# Reading a nanobody interface, one mutant at a time

The target is a cytochrome c biogenesis protein from Vibrio.

Target sequence: MESQEGYAIVLSTTNDEESRQAIIEALLNEKLAACIQVMPISSYYQWHGEVNCDEESLMIIKILHRHYIEVERVILAHHNYQVPQVVMLPIETGFHEYLQWIQKSSK

Starting nanobody, numbered sequentially along the chain: EVQLVESGGGLVQPGRSLTLSCAASGFTVSKWDMGWYRQAPGKQRELVAAIRGEKTNYADSVKGRFTISRDNAKNSIYLQMNSLRPEDTALYYCAAVDGKTEDYNYWGQGTQVTVSS

Here is the predicted structure of the unmutated complex.
Amino acid sequence: MESQEGYAIVLSTTNDEESRQAIIEALLNEKLAACIQVMPISSYYQWHGEVNCDEESLMIIKILHRHYIEVERVILAHHNYQVPQVVMLPIETGFHEYLQWIQKSSK
Amino acid sequence: EVQLVESGGGLVQPGRSLTLSCAASGFTVSKWDMGWYRQAPGKQRELVAAIRGEKTNYADSVKGRFTISRDNAKNSIYLQMNSLRPEDTALYYCAAVDGKTEDYNYWGQGTQVTVSS
């Protein structure tokens, strides 16, 4: 049970502002995320044997580790991509009061 | 609902030209990965041409003869097929996907192109 305790960030990307806004509002209104930071990024990847570049937004989503499955489900429900990036990075440690704030802001 | 409707197929003589159209609804063609695939009898479906943003890609067998294009105002993509050969005979499909995958998950019903004397 200790593996489901703690804190994490979830990373997801999209090129669509409406989808991004829907994800943000759903996660915050359901208290599944304490904070969501958004960064413009350039994403490089192979496309039919050539390197392609897309301009996207990266969402950095602060959650309780135990909420990951529900967070993933909400993201997928609103995401515009067929196969979106949704990955979790556990937070090993952090400023205690900030981590407590994540817990207090989450359901 | 995403829909793709191909048109413009037909019977043509070798060396002639044909333009295929794919009208899209339920999404904006400028934002998606779209392409033309073809399937000849007894063969696997193969990529003919793809378009994503300003990038295009062509199968070696059609390079220099076929041109894929997009018209955002009509929410459509096209395949201009020049110098047609009997081996271009196939059912041509429009395909689409949103995101960074080549696993296209929306397909039209296809339009037949037959190149024969």
């Amino acid at each position: 049970m200790e593996s489901q305790e703690g804190y994490a960030i979830v990373l997801s990307t999209t090129n669509d502002e409406e989808s991004r806004q829907a994800i943000i509002e759903a996660l915050l209104n359901e208290k599944l995320a304490a904070c969501i930071q958004v960064m413009p990024i350039s994403s490089y990847y192979q496309w039919h044997g050539e390197v392609n570049c897309d301009e996207e937004s990266l969402m950095i989503i602060k959650i309780l580790h135990r909420h990951y499955i529900e967070v993933e489900r909400v993201i997928l429900a609103h995401h515009n991509y067929q196969v979106p990036q949704v990955v979790m990075l556990p937070i090993e440690t952090g400023f205690h009061e900030y981590l407590q704030w994540i817990q207090k802001s989450s359901k | 609902e995403v829909q793709l409707v191909e048109s413009g197929g037909g019977l043509v003589q070798p060396g002639r030209s044909l333009t295929l159209s794919c009208a899209a609804s339920g999404f904006t063609v400028s934002k998606w990965d779209m392409g033309w695939y073809r399937q000849a009898p007894g063969k696997q479906r193969e990529l003919v041409a793809a378009i994503r943003g300003e990038k295009t890609n062509y199968a070696d067998s059609v390079k220099g003869r076929f041109t894929i294009s997009r018209d955002n105002a009509k929410n459509s993509i096209y395949l201009q097929m020049n110098s047609l050969r009997p081996e271009d005979t196939a059912l041509y499909y429009c395909a689409a996907v949103d995101g960074k995958t080549e696993d296209y998950n929306y397909w039209g019903q296809g339009t037949q192109v037959t190149v024969s004397s």

All structures and binding effects described here are computed, and none has been measured.

## CDR2 and the loops around the target's Trp47

Q: The binder's Gly53, in CDR2, makes no lasting contact with the target. What does G53N do?

A: Predicted binding is greatly improved, and this becomes the best design so far. Asn53 hydrogen-bonds to the target's Asn52, Asp54 and Cys53 backbone. The binder's Lys55 also meets target Asn52, and its Lys100 gains a salt bridge to target Asp54. A short amide, which both donates and accepts hydrogen bonds, seems well matched to this polar strand.

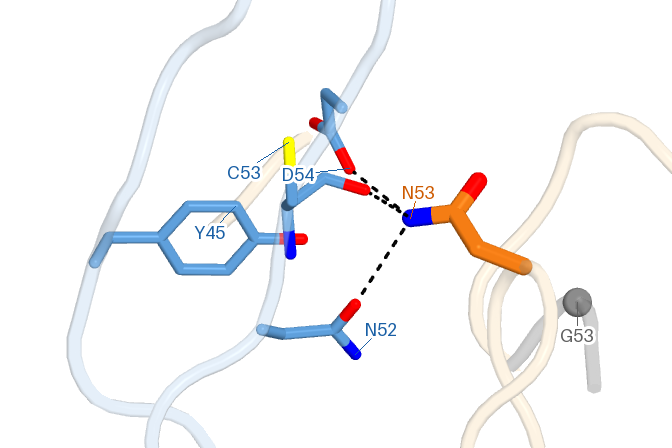
G53N, with the old residue in gray, the new one in orange, and target Tyr45, Asn52, Cys53 and Asp54 in blue. These views use one predicted model apiece and draw its polar contacts as dashes; only those that persist from model to model count as bonds in the text.

Q: The binder's Asp33, in CDR1, rests against the target's Trp47 and hydrogen-bonds to it, while Thr101 in CDR3 touches target Val83. How do D33W and T101N fare together?

A: They come out far behind in the prediction, with no reliable bound arrangement. A bulky ring may crowd target Trp47, but this mutant cannot separate the two substitutions.

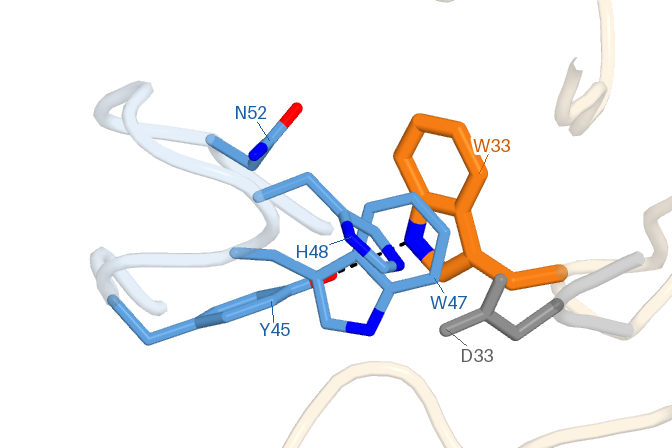
D33W beside target Tyr45, Trp47, His48 and Asn52.

Q: Glu102 in CDR3 lies against the target's Trp47 and His48 and hydrogen-bonds to the His48 backbone. What about E102T?

A: Predicted affinity is lower. Thr102 still touches His48 but loses the hydrogen bond and the Trp47 contact, probably because it is too short. Several CDR2 contacts also rearrange.

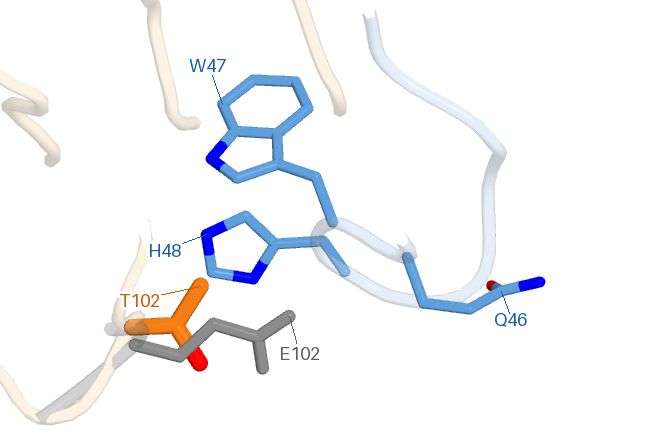
E102T with target Gln46, Trp47 and His48.

Q: What if D33M alone replaces the binder's Asp33, the hydrogen-bond partner of target Trp47?

A: The substitution is computed to be strongly unfavorable, and the nanobody cannot be placed with confidence. Methionine is longer and largely nonpolar, which suggests that this spot needs something small, polar or both.

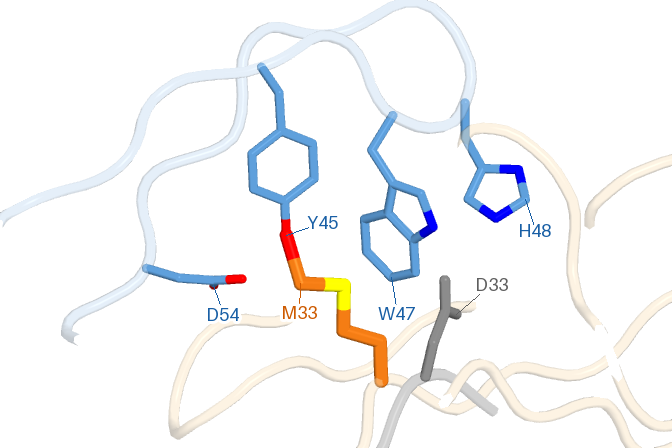
D33M near target Tyr45, Trp47, His48 and Asp54.

## CDR3 and the target's Asn80 to Val83 loop

Q: Asp98 in CDR3 hydrogen-bonds to the target's Asn80, touches its Tyr81 and pairs backbone to backbone with its Gln82. How does D98Q compare?

A: It comes out behind in the prediction. Gln98 keeps the backbone pairing and touches Asn80 and Tyr81, but the bond to Asn80 goes, and the binder's Asn53 loses hydrogen bonds too. The longer side chain may nudge the nanobody out of position.

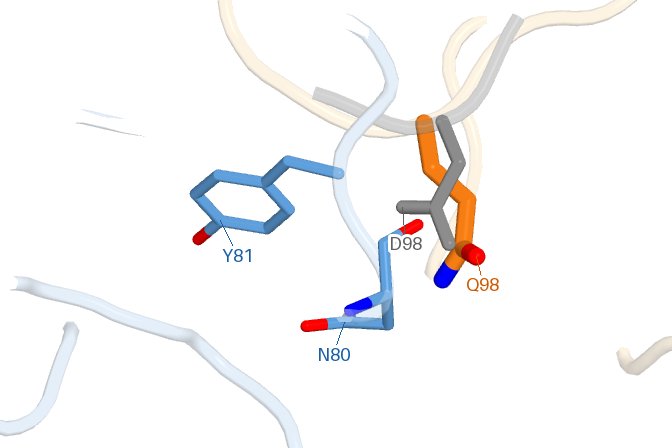
D98Q alongside target Asn80 and Tyr81.

Q: The binder's Gly99 only grazes the target's Tyr81. What happens with G99L?

A: Predicted binding is sharply reduced, and no convincing complex emerges. So faint a contact does not explain this. CDR3 may need a backbone shape that favors glycine, or may lack room for leucine.

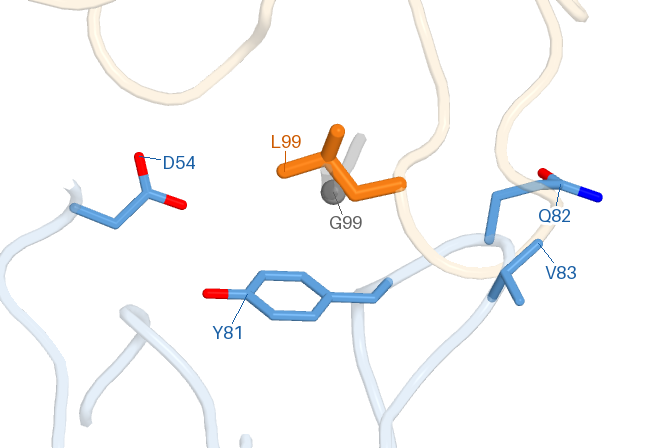
G99L overlaid on the earlier design's pose, with target Asp54, Tyr81, Gln82 and Val83.

## Across the CDR2 and CDR3 surface

Q: In CDR2, Arg52 hydrogen-bonds to target Tyr45, leans on Trp47 and forms a salt bridge with Asp54. The binder's Asn57 touches target Trp47 and His48 and bonds to the His48 backbone. What do R52K and N57V do together?

A: The pair comes out ahead in the prediction and joins G53N in the best design so far. Lys52 keeps arginine's contacts and adds a hydrogen bond from its own backbone to target Asn52. Val57 gives up the His48 bond but sits against target Trp47, His48 and Glu50. A slimmer positive side chain and a nonpolar neighbor for the rings could each help, so neither gets sole credit.

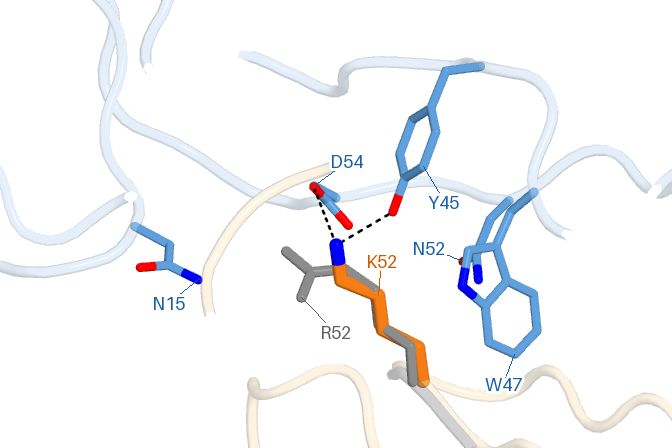
R52K among target Asn15, Tyr45, Trp47, Asn52 and Asp54.

Q: The binder's Asp98 bonds to target Asn80 and Gln82, and its Thr101 now touches target Gln82 and Val83. What follows from D98A with T101I?

A: Predicted binding is essentially unchanged, and neither is kept. Ala98 loses the Asn80 bond but retains the target's Tyr81 and the backbone pairing, while Ile101 has the same neighbors as threonine. The backbone of binder Lys31 gains a bond to target Asn15. The Asn80 bond appears dispensable, unless the other changes offset its loss.

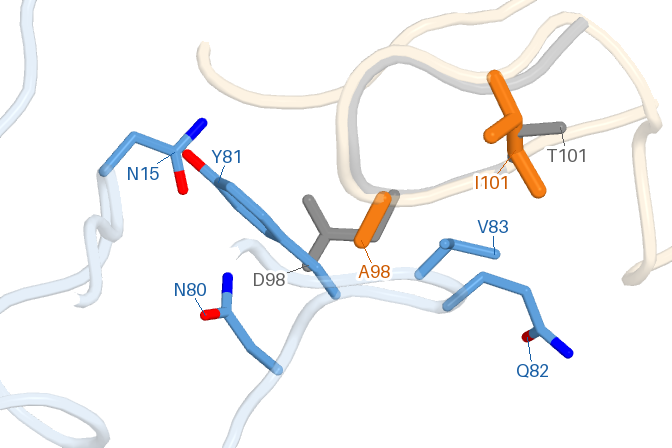
D98A and T101I with target Asn15, Asn80, Tyr81, Gln82 and Val83.

Q: The binder's Glu102 reaches the backbone of target His48. What does reversing its charge with E102R do?

A: Predicted affinity is far lower, with no trustworthy binding geometry. Arginine's side chain is longer and donates hydrogen bonds where glutamate's accepts them, so it probably cannot fill the same role.

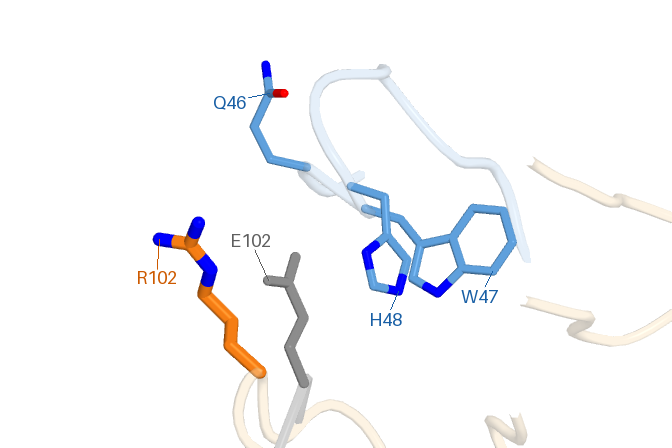
E102R next to target Gln46, Trp47 and His48.

Q: The binder's Asn53 bonds to the target strand from Asn52 to Asp54. How does a return to glycine, N53G, fare?

A: It is computed to be unfavorable. Gly53 holds no steady contact, the binder's Lys52 and Lys55 let go of target Asn52, and its Lys100 loses the salt bridge to target Asp54. Asparagine seems to support its neighbors' contacts as well as making its own.

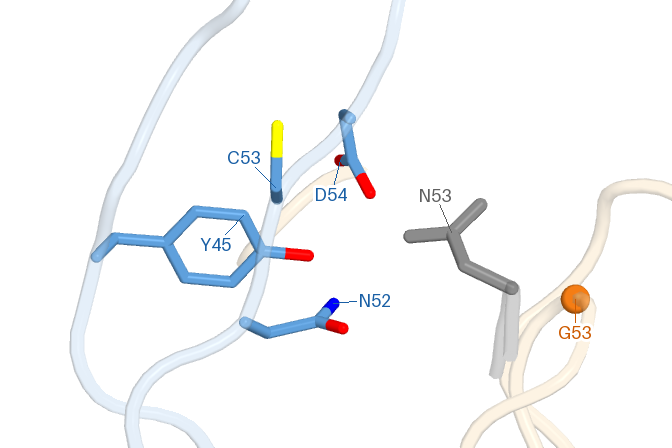
N53G facing target Tyr45, Asn52, Cys53 and Asp54.

Q: In CDR3, Thr101 touches target Gln82 and Val83, and Asn105 hydrogen-bonds to that same Gln82. What about T101L with N105T?

A: This mutant falls far behind in the prediction. Leu101 touches only Val83, Thr105 meets Gln82 without a hydrogen bond, and CDR2 loses some contact with target Asn52. A looser hold on Gln82 is a plausible cause, though either substitution could be responsible.

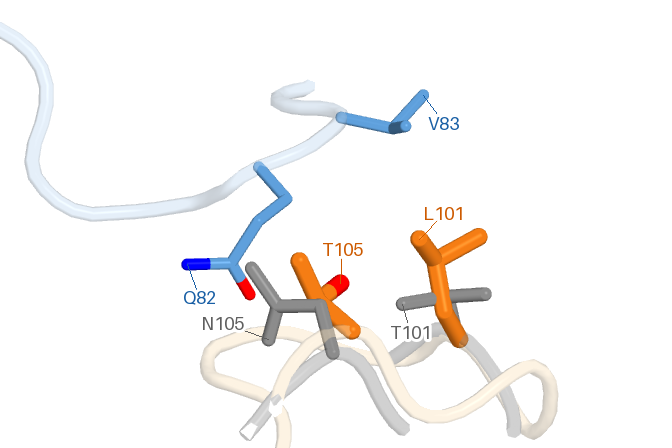
T101L and N105T beside target Gln82 and Val83.

Q: Ile51 in CDR2 makes only glancing contact with target Trp47. What is the effect of I51F?

A: Predicted binding is greatly reduced, and the nanobody's placement becomes uncertain. The contacts offer little explanation. This position usually faces a nanobody's core, where a larger ring might distort CDR2.

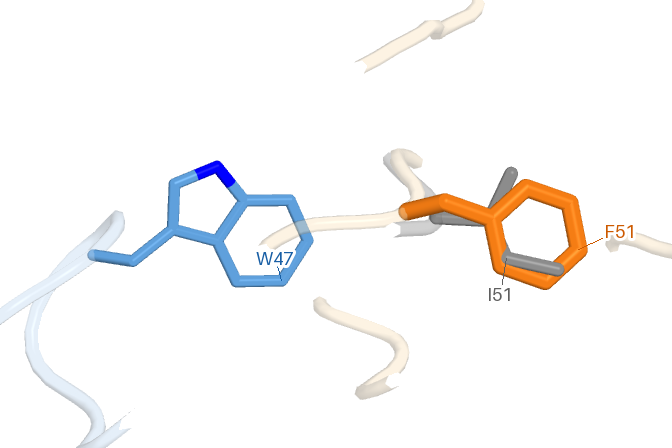
I51F overlaid on the earlier design's pose, with target Trp47.

Q: The binder's Lys52 engages the target's Tyr45, Trp47, Asn52 and Asp54. How does K52V do?

A: It is computed to be highly unfavorable, leaving no dependable complex to inspect. Lysine and arginine both carry a positive charge out to Asp54, and valine likely suffers from having neither their reach nor their charge.

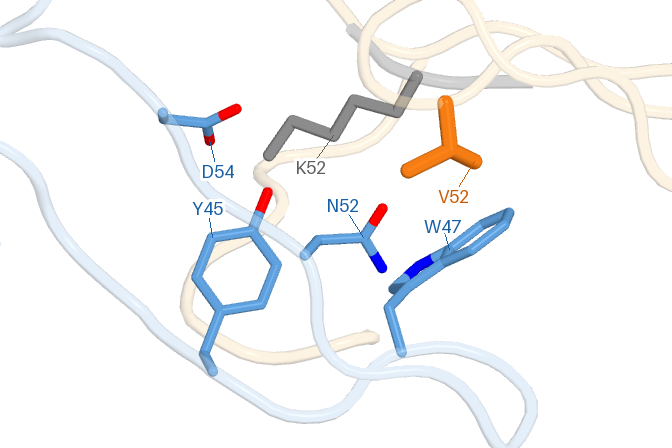
K52V with target Tyr45, Trp47, Asn52 and Asp54.

Q: The binder's Asp98 sits against target Tyr81, bonded to Asn80 and the Gln82 backbone. What does D98L bring?

A: Predicted affinity is much lower. Leu98 keeps the backbone pairing and touches Asn80 and Tyr81, but the Asn80 bond disappears, as does the binder's Lys52 backbone bond to target Asn52. Since alanine is tolerated alongside T101I, nonpolar bulk seems a likelier problem than the missing Asn80 bond alone.

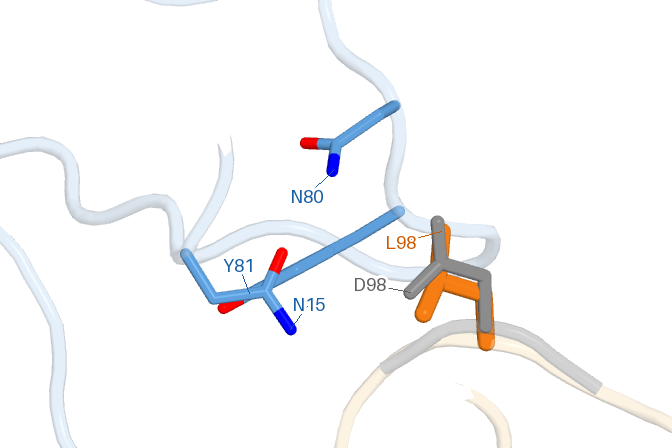
D98L near target Asn15, Asn80 and Tyr81.

Q: The binder's Asn105 lies against target Gln82 and hydrogen-bonds to it. Where does N105R land?

A: It comes out behind in the prediction. Arg105 touches Gln82 without that bond. The binder's Asp98 backbone gains a bond to Gln82, but CDR2 loses bonds to target Asn52 and Cys53. A compact amide may suit this spot better than a long, charged side chain.

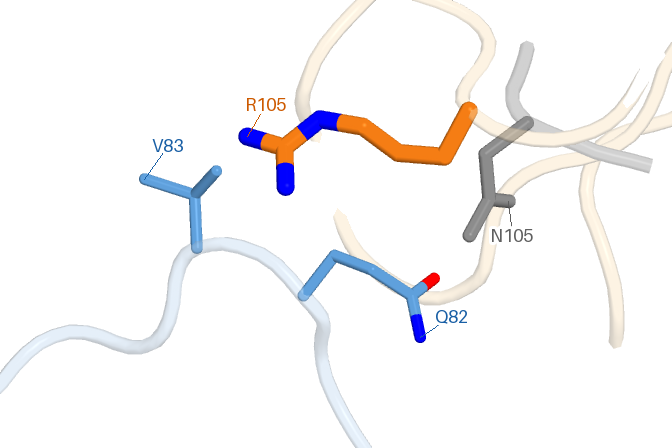
N105R alongside target Gln82 and Val83.

## Around the target's Tyr45 to Asp54 hairpin

Q: Thr56 in CDR2 just brushes target Trp47. What happens with T56M?

A: Predicted binding is about the same, so threonine stays. Met56 makes no persistent target contact, suggesting that this side chain contributes little to the interface.

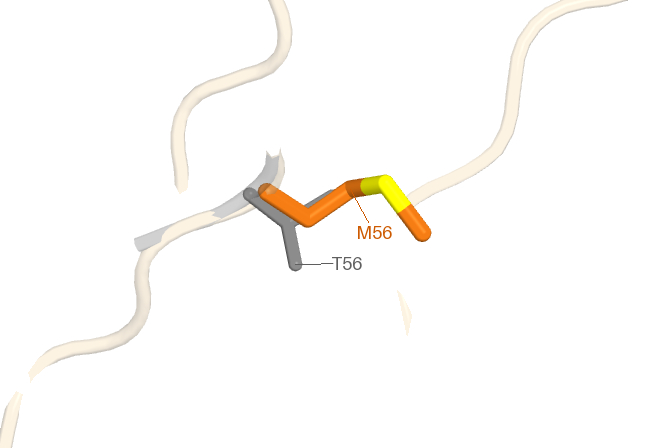
T56M, with no target residue close enough to draw.

Q: Tyr104 in CDR3 rests on target His48 and hydrogen-bonds to it. How does Y104D compare?

A: Predicted affinity is far lower, and no well-defined binding mode is found. Aspartate probably cannot replace the ring's surface or reach, and it adds negative charge near the binder's own Glu102.

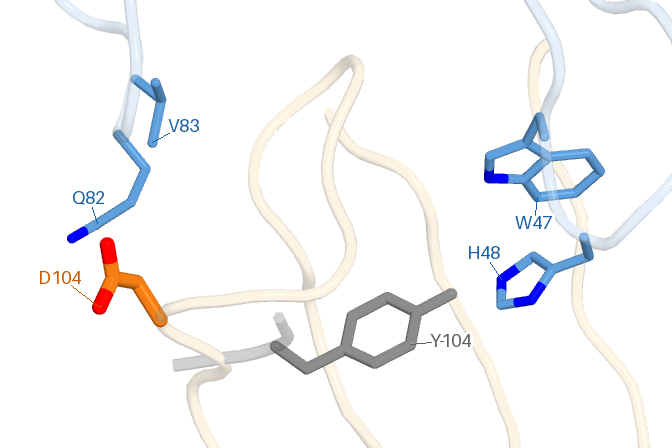
Y104D overlaid on the earlier design's pose, with target Trp47, His48, Gln82 and Val83.

Q: The binder's Asp33 both presses against target Trp47 and hydrogen-bonds to it. What does D33S do?

A: Predicted binding is improved, and D33S enters the best design so far. Ser33 keeps the hydrogen bond without pressing on the ring. Taken with the tryptophan and methionine mutants, this suggests a tight space that suits a small polar group. Removing a partly buried charge may also help.

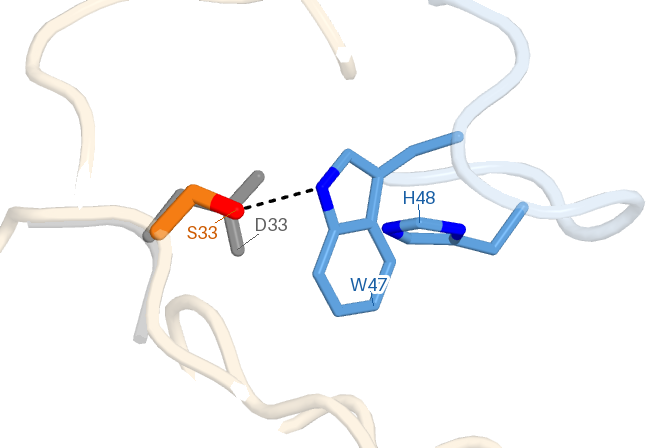
D33S beside target Trp47 and His48.

Q: The binder's Asn53 hydrogen-bonds to target Asn52, Cys53 and Asp54. What about the aromatic substitution N53Y?

A: It is computed to be unfavorable. Tyr53 lies against target Asp54 and bonds to Asn15 instead of the strand. The binder's Lys55 gains a salt bridge to target Glu50, but its Lys100 loses the one to Asp54 and its Lys52 loses the backbone bond to Asn52. The new contacts apparently do not make up for asparagine's network.

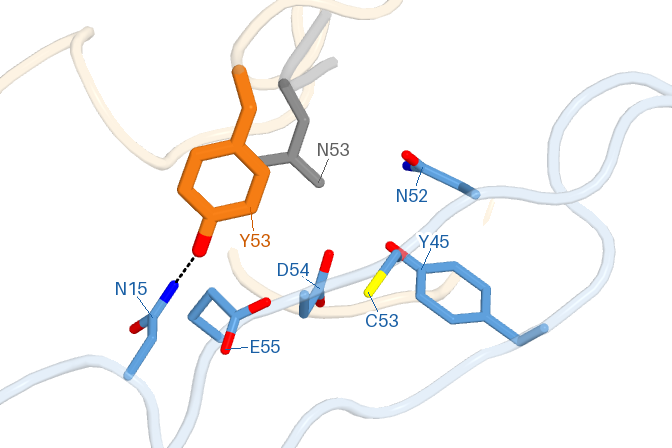
N53Y among target Asn15, Tyr45, Asn52, Cys53, Asp54 and Glu55.

## The whole interface

The best design overall carries D33S, R52K, G53N and N57V. It comes out far ahead of the starting nanobody in the prediction, with a confidently modelled interface.

Final sequence: EVQLVESGGGLVQPGRSLTLSCAASGFTVSKWSMGWYRQAPGKQRELVAAIKNEKTVYADSVKGRFTISRDNAKNSIYLQMNSLRPEDTALYYCAAVDGKTEDYNYWGQGTQVTVSS

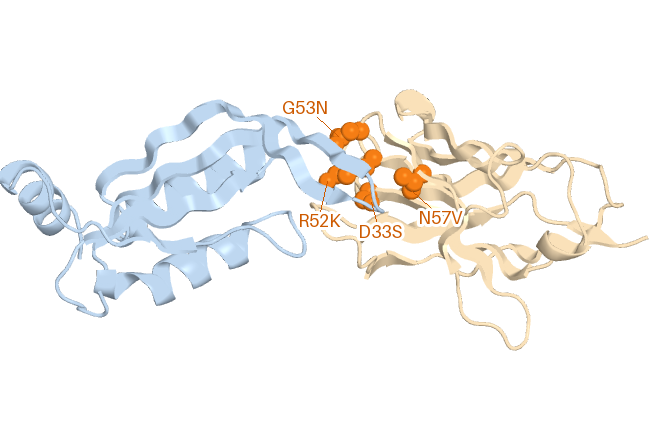
The final complex, with the target pale blue, the binder pale orange and side chains that differ from the start as orange spheres.

Around the target's Trp47 and His48, the predictions favor a small hydrogen-bonding side chain at binder position 33, glutamate at 102 and tyrosine at 104. Valine fits at 57, though it is seen only together with Lys52.

Along the target's Asn52 to Asp54 strand, they favor a long, positive side chain at binder position 52 and asparagine at 53, with the binder's Lys100 pairing with target Asp54 and Glu56. At the target's Gln82, they favor backbone pairing from a compact residue at binder position 98 and a hydrogen bond from asparagine at 105.

The predictions argue against adding bulk at binder positions 33, 53 and 98, removing the long positive side chain at 52, or shortening or reversing the charge of Glu102. They also favor leaving the binder's Ile51 and Gly99 alone: both hardly meet the target, yet enlarging either carries a heavy cost in predicted binding.